# Designing a nanobody against a bacterial anti-anti-sigma factor

The target is a bacterial anti-anti-sigma factor.

Target sequence: MPILTDLSDSGSALTIKIIGKFNFPMASDFRRAYTSSDQVAEYFLDLQNTEYLDSSALGMIIALWEYVERDKTRITIINANEEVTKILKSANFDQLLNMSNA

Starting nanobody: EVQLQASGGGLVQPGGSLRLSCAASGITSGLNVRSWYRQAPGKQREVVATIFEAGITIYQDSVEGRFTISRDMAKNTVYLQMNSLKPEDTAVYFCNALTFGDSFAPYWGQGTQVTVSS

Predicted complex (target, then binder):
Amino acid sequence: MPILTDLSDSGSALTIKIIGKFNFPMASDFRRAYTSSDQVAEYFLDLQNTEYLDSSALGMIIALWEYVERDKTRITIINANEEVTKILKSANFDQLLNMSNA
Amino acid sequence: EVQLQASGGGLVQPGGSLRLSCAASGITSGLNVRSWYRQAPGKQREVVATIFEAGITIYQDSVEGRFTISRDMAKNTVYLQMNSLKPEDTAVYFCNALTFGDSFAPYWGQGTQVTVSS
């Protein structure tokens, strides 16, 4: 599956892993990844295996941000490569959510 | 290649209004994300407003409720309507566009000066 989810043992954090190109064909699966269960305290978007993202992916991440009521403390993007990080920072996503290189 | 031209700056009294325009020319298909930035003397450039391809907008906290970013797709032009202007809004304003064609590319326009002073 190009999108994998992992709920933490405590149930307080959901990790969404994006594999390959993060673009429009993933939109329905991405929305289902965070809407299929009750809200959790924290969401992690793991881009370790994400090769590229485009403007549709930016819109999808914004939809998740709105889903958590625009609370920057509840969304963290992790493991993005250099190109993906450049795109996210150019679109000013560090204003919307946390970004970590770990 | 894309060229961006910002205009509409000027001198205005506190409480006044200005509308900035950013016209795009050249190969303008794929201008997916459009933003306004500003830079005050001695300060780092900061994002003011962004409009995404789907029409979703995001604003810096200090301008939300006073500034409105909008887009005219037919004219390839993005606007920044600035109301209730304050001296703190004095800066050079720059427009920016991001494209997602074969590769990601940012484009910058020339700055336009906005001065808010009594």
């Amino acid at each position: 599956m190009p999108i994998l989810t992992d709920l933490s043992d405590s149930g307080s954090a959901l990790t969404i892993k994006i594999i390959g190109k993060f673009n429009f064909p993933m939109a329905s699966d991405f929305r289902r990844a965070y809407t299929s269960s009750d809200q959790v305290a924290e969401y992690f978007l793991d881009l370790q295996n994400t090769e590229y993202l485009d403007s549709s992916a930016l819109g999808m991440i914004i939809a998740l941000w709105e889903y958590v009521e625009r609370d920057k403390t509840r969304i963290t993007i992790i493991n993005a490569n250099e190109e993906v990080t450049k795109i996210l920072k150019s679109a000013n996503f560090d204003q919307l959510l946390n970004m970590s290189n770990a | 290649e894309v060229q961006l031209q910002a205009s509409g700056g000027g001198l205005v009294q506190p409480g006044g209004s200005l509308r900035l325009s950013c016209a795009a020319s050249g190969i303008t298909s794929g201008l997916n994300v459009r933003s306004w930035y500003r830079q005050a003397p001695g300060k780092q450039r900061e994002v003011v407003a962004t409009i995404f391809e789907a029409g979703i907008t995001i604003y810096q906290d200090s301008v939300e409720g006073r500034f409105t970013i909008s887009r005219d797709m037919a004219k390839n032009t993005v606007y920044l309507q600035m109301n209730s202007l304050k001296p703190e809004d004095t800066a050079v304003y720059f427009c920016n566009a991001l494209t997602f064609g074969d590769s990601f590319a940012p484009y910058w326009g020339q700055g336009t000066q906005v001065t808010v002073s009594s």

Every structure and change in binding described here comes from computation, and none has been measured.

## 1. What does Phe52Tyr do?

Predicted affinity increases. In the binder's CDR2, Phe52 lies against the target's Leu58, Ile62 and Phe93. Tyrosine trades Leu58 for Ala91 and hydrogen-bonds to that residue's backbone, while binder Ser35 and Thr50 gain hydrogen bonds to target Asn92. The hydroxyl probably anchors the ring at the edge of a hydrophobic patch. This candidate becomes the reference, the design on which further substitutions are made and judged.

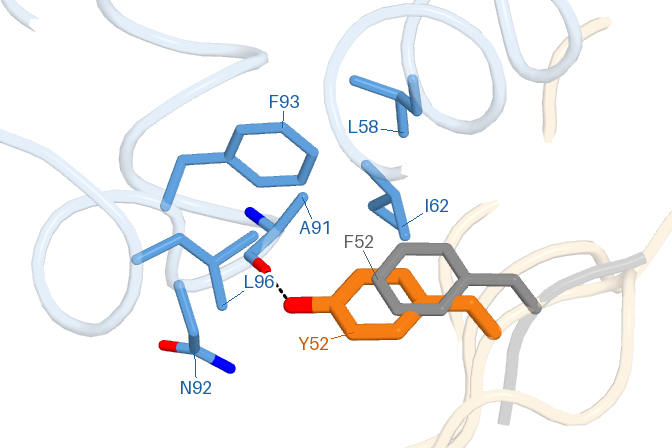
Phe52Tyr, with the old side chain gray, the new one orange and target residues, including Ile62, Ala91 and Phe93, blue. Dashes in these pictures mark polar contacts in a single prediction; only those that persist from model to model count as bonds in the text.

## 2. How does Pro106Glu fare?

This candidate is expected to be a much weaker binder and is dropped. Pro106 in CDR3 has no lasting contact with the target, whereas glutamate meets target Phe24 in a different binding pose. Proline's rigidity may help hold the loop in shape.

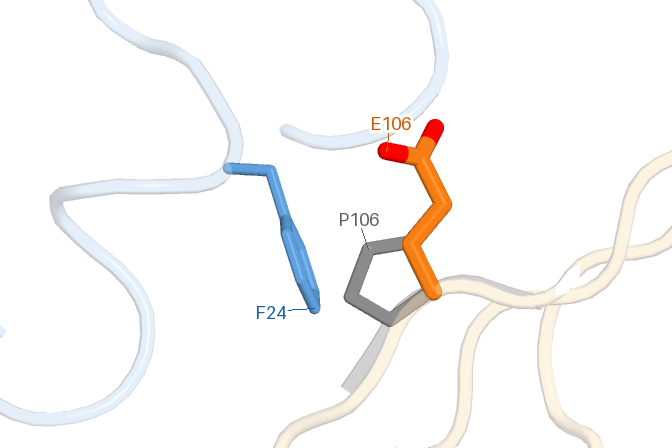
Pro106Glu beside target Phe24, with the old binder overlaid on the new pose.

## 3. What follows from Phe100His?

Predicted affinity decreases sharply, so the reference stands. Phe100 in CDR3 covers the target's Asp54, Ser55, Leu58 and Ile87, but histidine only grazes Ser55. Binder Phe104 also shifts from target Ser90 toward Asp54 and Ser55. The smaller, more polar ring seems unable to fill this partly hydrophobic site.

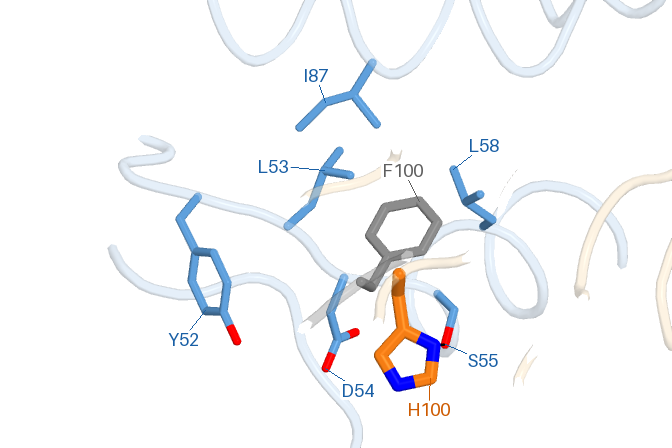
Phe100His with target Asp54, Ser55, Leu58 and Ile87.

## 4. What is the effect of Phe104Tyr?

The substitution is predicted to be damaging and is not kept. Both rings at this CDR3 position rest on the target's Ile87 and Ser90, and tyrosine adds a hydrogen bond to Ser90. The contacts alone do not explain the loss, though the new bond may not repay the cost of taking a hydroxyl out of water.

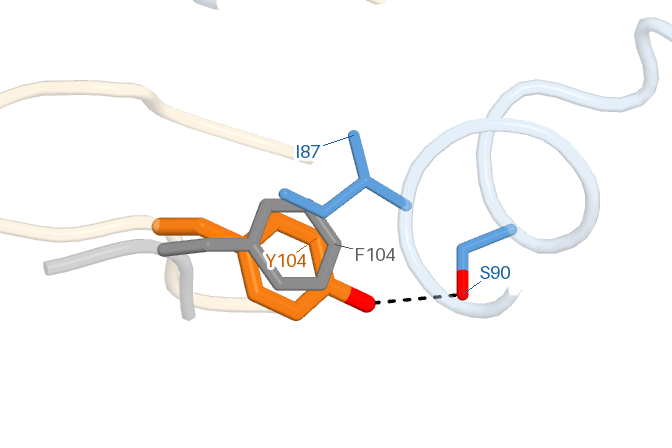
Phe104Tyr beside target Ile87 and Ser90.

## 5. What happens with Leu98Val?

By the model, this candidate is far less likely to bind, and leucine stays. Leu98 in CDR3 spans the target's Ser90 and Ala91, while valine reaches only Ser90. Binder Val33 picks up Ala91, but binder Glu53 loses its hydrogen bond to target Ser55. Valine is probably too short to sit snugly against this helix.

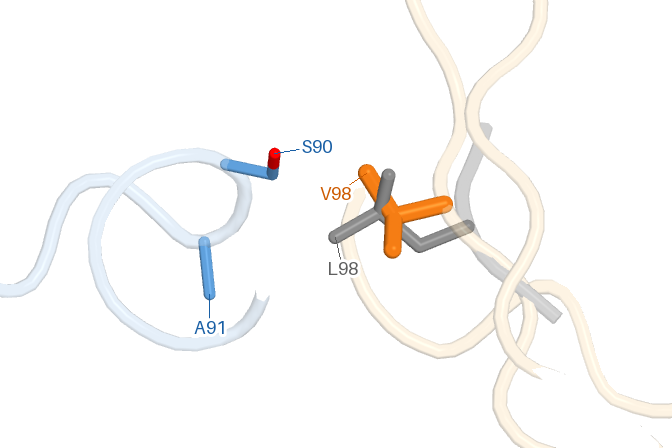
Leu98Val with target Ser90 and Ala91.

## 6. How does Phe104Lys compare with the reference?

It is expected to be a weaker binder and is set aside. Lysine gives up the target's Ile87 and Ser90 and finds no stable partner, although binder Val33 and Phe100 gain contacts with target Ala91 and Leu53, respectively. A flexible, charged chain seems a poor replacement for a flat, nonpolar face.

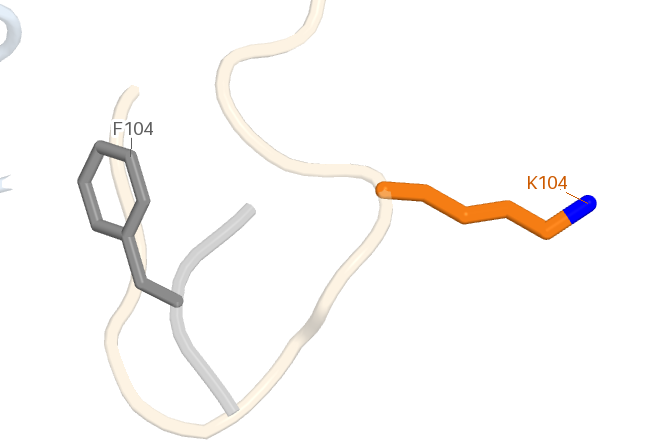
Phe104Lys with the old binder overlaid on the new pose and no target residue near enough to draw.

## 7. What does Thr50Gln change?

Predicted affinity decreases, so threonine remains. Thr50 in CDR2 hydrogen-bonds to target Asn92, whereas glutamine bonds to the backbone of target Ala91. Nearby packing rearranges, and binder Ser35 also loses its bond to Asn92. The longer side chain may disturb a closely spaced polar network.

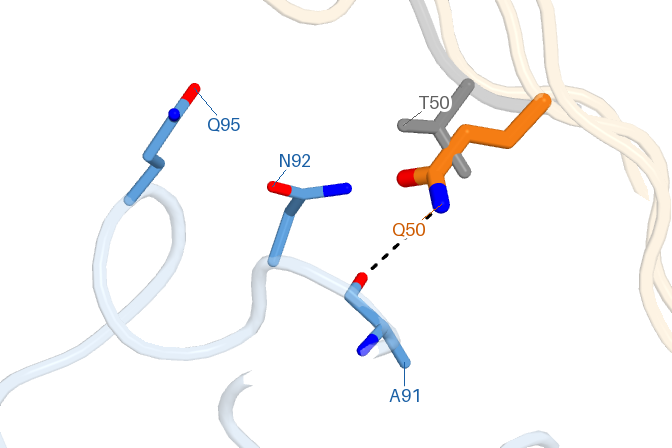
Thr50Gln among target Ala91, Asn92 and Gln95.

## 8. What comes of Val33Tyr?

It is predicted to be severely damaging and is discarded. Val33 in CDR1 only brushes target Leu58. Tyrosine makes no persistent contact, and the bond from binder Glu53 to target Ser55 disappears. The bulky ring may displace neighboring loops, though the contacts say little about why the loss is so large.

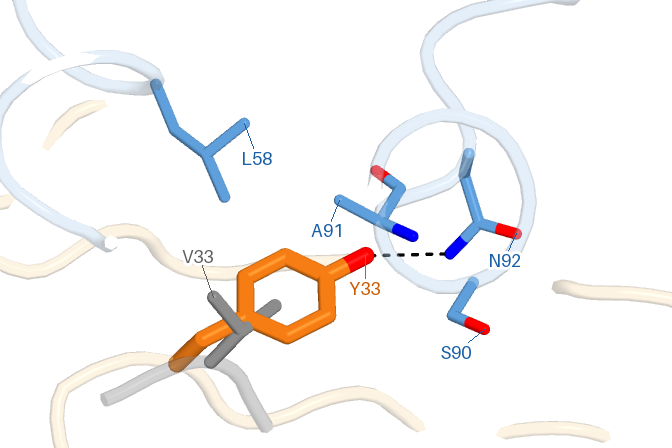
Val33Tyr with target Leu58, Ser90, Ala91 and Asn92.

## 9. How does Phe104Leu turn out?

A much weaker binder is expected, and the reference is unchanged. Leucine keeps target Ile87 and exchanges Ser90 for Lys86, while binder Val33 gains target Ala91. Hydrophobicity alone appears insufficient here, but the contacts do not show why leucine costs more than lysine.

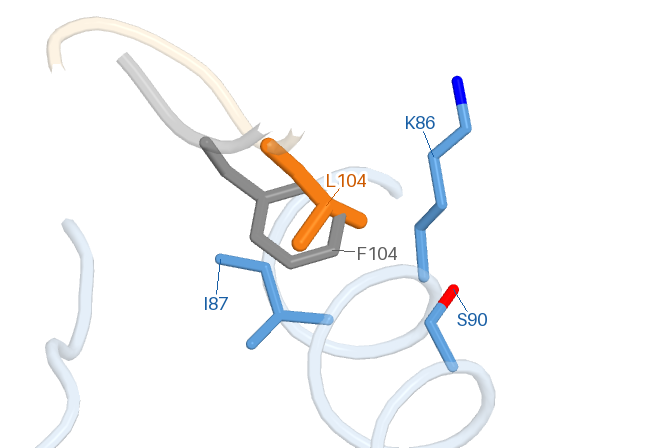
Phe104Leu beside target Lys86, Ile87 and Ser90.

## 10. What results from Tyr52Val?

Predicted affinity decreases steeply, so tyrosine is retained. Valine holds only target Ile62, losing Phe93 and both the packing and the backbone bond at Ala91. Binder Ser35 and Tyr37 lose their hydrogen bonds to target Asn92, with Tyr37 turning to the backbone of target Ser90. The ring's reach probably supports both the hydrophobic patch and the adjacent polar network.

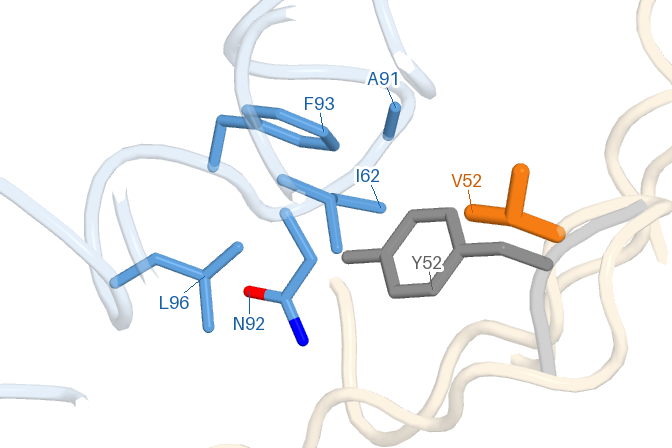
Tyr52Val with target Ile62, Ala91, Asn92 and Phe93.

## 11. Where does Phe104Val lead?

The model makes this candidate less likely to bind, and it is not adopted. Valine touches target Ile87 but not Ser90. Binder Val33 gains target Ala91, while binder Glu53 loses its bond to target Ser55. Taken with tyrosine, lysine and leucine, this suggests a preference for a plain aromatic ring.

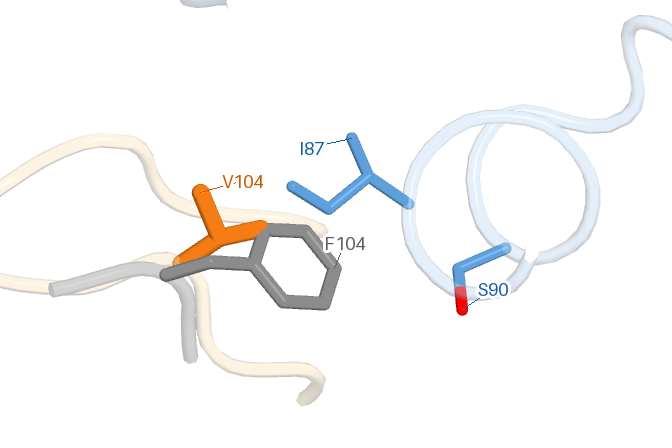
Phe104Val near target Ile87 and Ser90.

## 12. What does Leu98Thr do?

The substitution is predicted to be highly damaging and is rejected. Threonine loses target Ala91 and scarcely reaches Ser90. Binder Thr50 and Tyr52 form new hydrogen bonds to target Gln95 and the Asn92 backbone, respectively, but binder Glu53 lets go of target Ser55. Like valine, threonine seems to lack leucine's nonpolar reach.

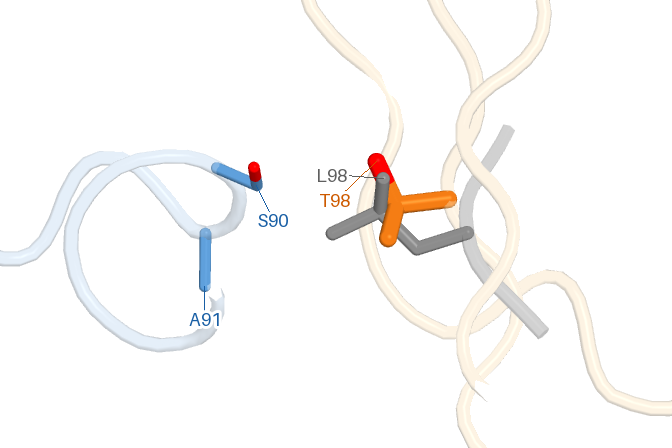
Leu98Thr beside target Ser90 and Ala91.

## 13. How does Thr57Ile fare?

It is predicted to be tolerated, with no clear gain, so the reference keeps threonine. Thr57 in CDR2 lightly touches target Arg70, and isoleucine has no regular partner. Other contacts shift, including loss of the bond from binder Ser35 to target Asn92. This position probably contributes little directly.

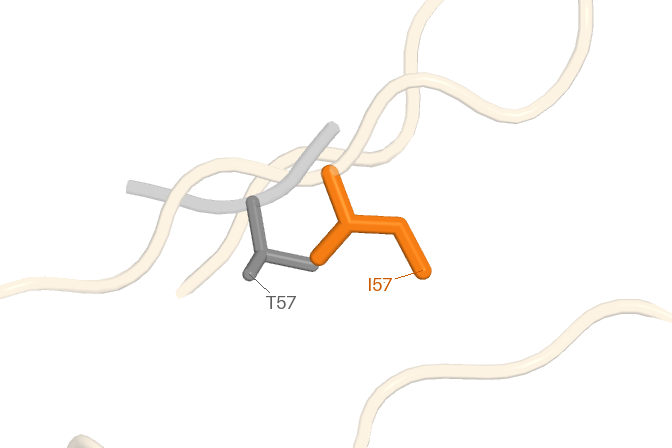
Thr57Ile, with no target residue close enough to show.

## 14. What happens with Phe100Trp?

Predicted affinity is about the same, and phenylalanine stays. Tryptophan preserves the contacts with the target's Asp54, Ser55, Leu58 and Ile87 and adds a hydrogen bond to the Leu53 backbone. Set beside histidine, this suggests that broad, largely nonpolar coverage matters more here than hydrogen bonding.

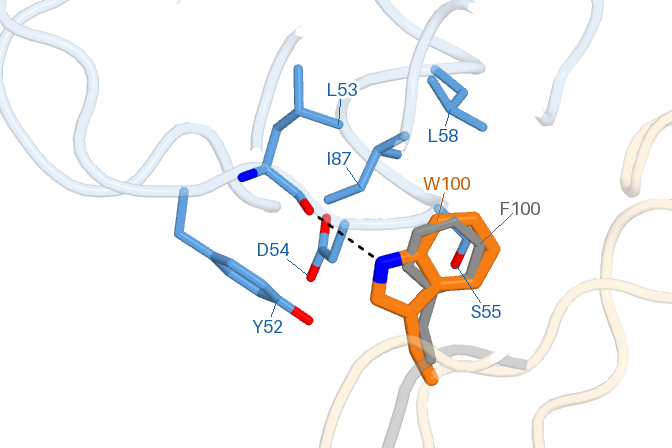
Phe100Trp with target Leu53, Asp54, Ser55, Leu58 and Ile87.

## 15. What is the effect of Ile56Thr?

This candidate is expected to be a stronger binder and becomes the reference. Both side chains at this CDR2 position lie against target Ile62, so the contacts do not explain the gain. A smaller, polar residue might better suit a spot near the target's charged Glu66 and Arg70.

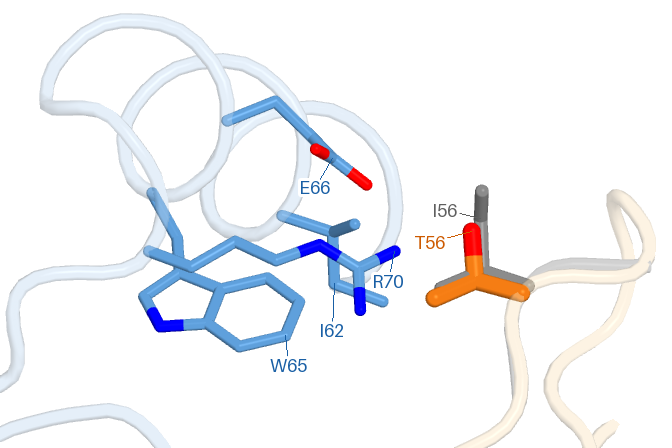
Ile56Thr among target Ile62, Trp65, Glu66 and Arg70.

## 16. What does Arg34Met change?

Predicted affinity is essentially unchanged, and the substitution is not carried forward. Neither residue at this CDR1 position makes sustained contact with the target, which may be why removing the charge matters little.

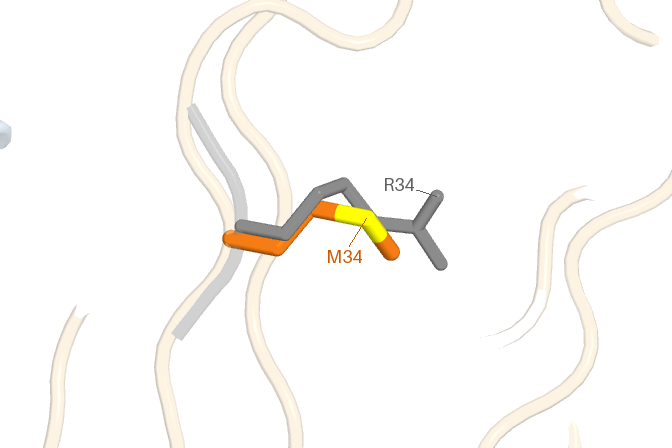
Arg34Met, with no target residue within drawing range.

## Which design is best overall?

The best design carries Phe52Tyr/Ile56Thr. It is expected to be a much stronger binder than the starting nanobody, and its interface is modelled with confidence.

Final sequence: EVQLQASGGGLVQPGGSLRLSCAASGITSGLNVRSWYRQAPGKQREVVATIYEAGTTIYQDSVEGRFTISRDMAKNTVYLQMNSLKPEDTAVYFCNALTFGDSFAPYWGQGTQVTVSS

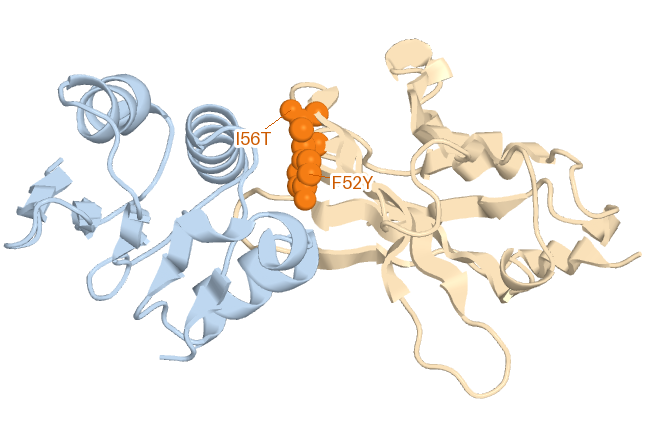
The final complex, with the target pale blue, the binder pale orange and the Phe52Tyr/Ile56Thr side chains as orange spheres.

## What does this target want from a binder?

In CDR2, the predictions favor tyrosine at position 52, covering target Ile62 and Phe93 while bonding to the Ala91 backbone, and threonine over isoleucine at 56. In CDR3, they favor leucine at 98 against target Ser90 and Ala91, phenylalanine or tryptophan at 100 against target Leu58 and Ile87, and phenylalanine at 104 against target Ile87 and Ser90.

Around this core, binder Ser35, Tyr37 and Thr50 hydrogen-bond to target Asn92, with the short threonine preferred to glutamine. Binder Asn32 and Glu53 bond to target Ser55, and binder Ile58 rests on target Trp65, Gln95 and Leu96, though these three binder positions are untested.

The predictions argue against shrinking the binder's side chains at 52, 98 or 100, replacing Phe104, putting a bulky ring at 33 or exchanging Pro106 for glutamate. An added hydrogen bond does not by itself raise predicted affinity.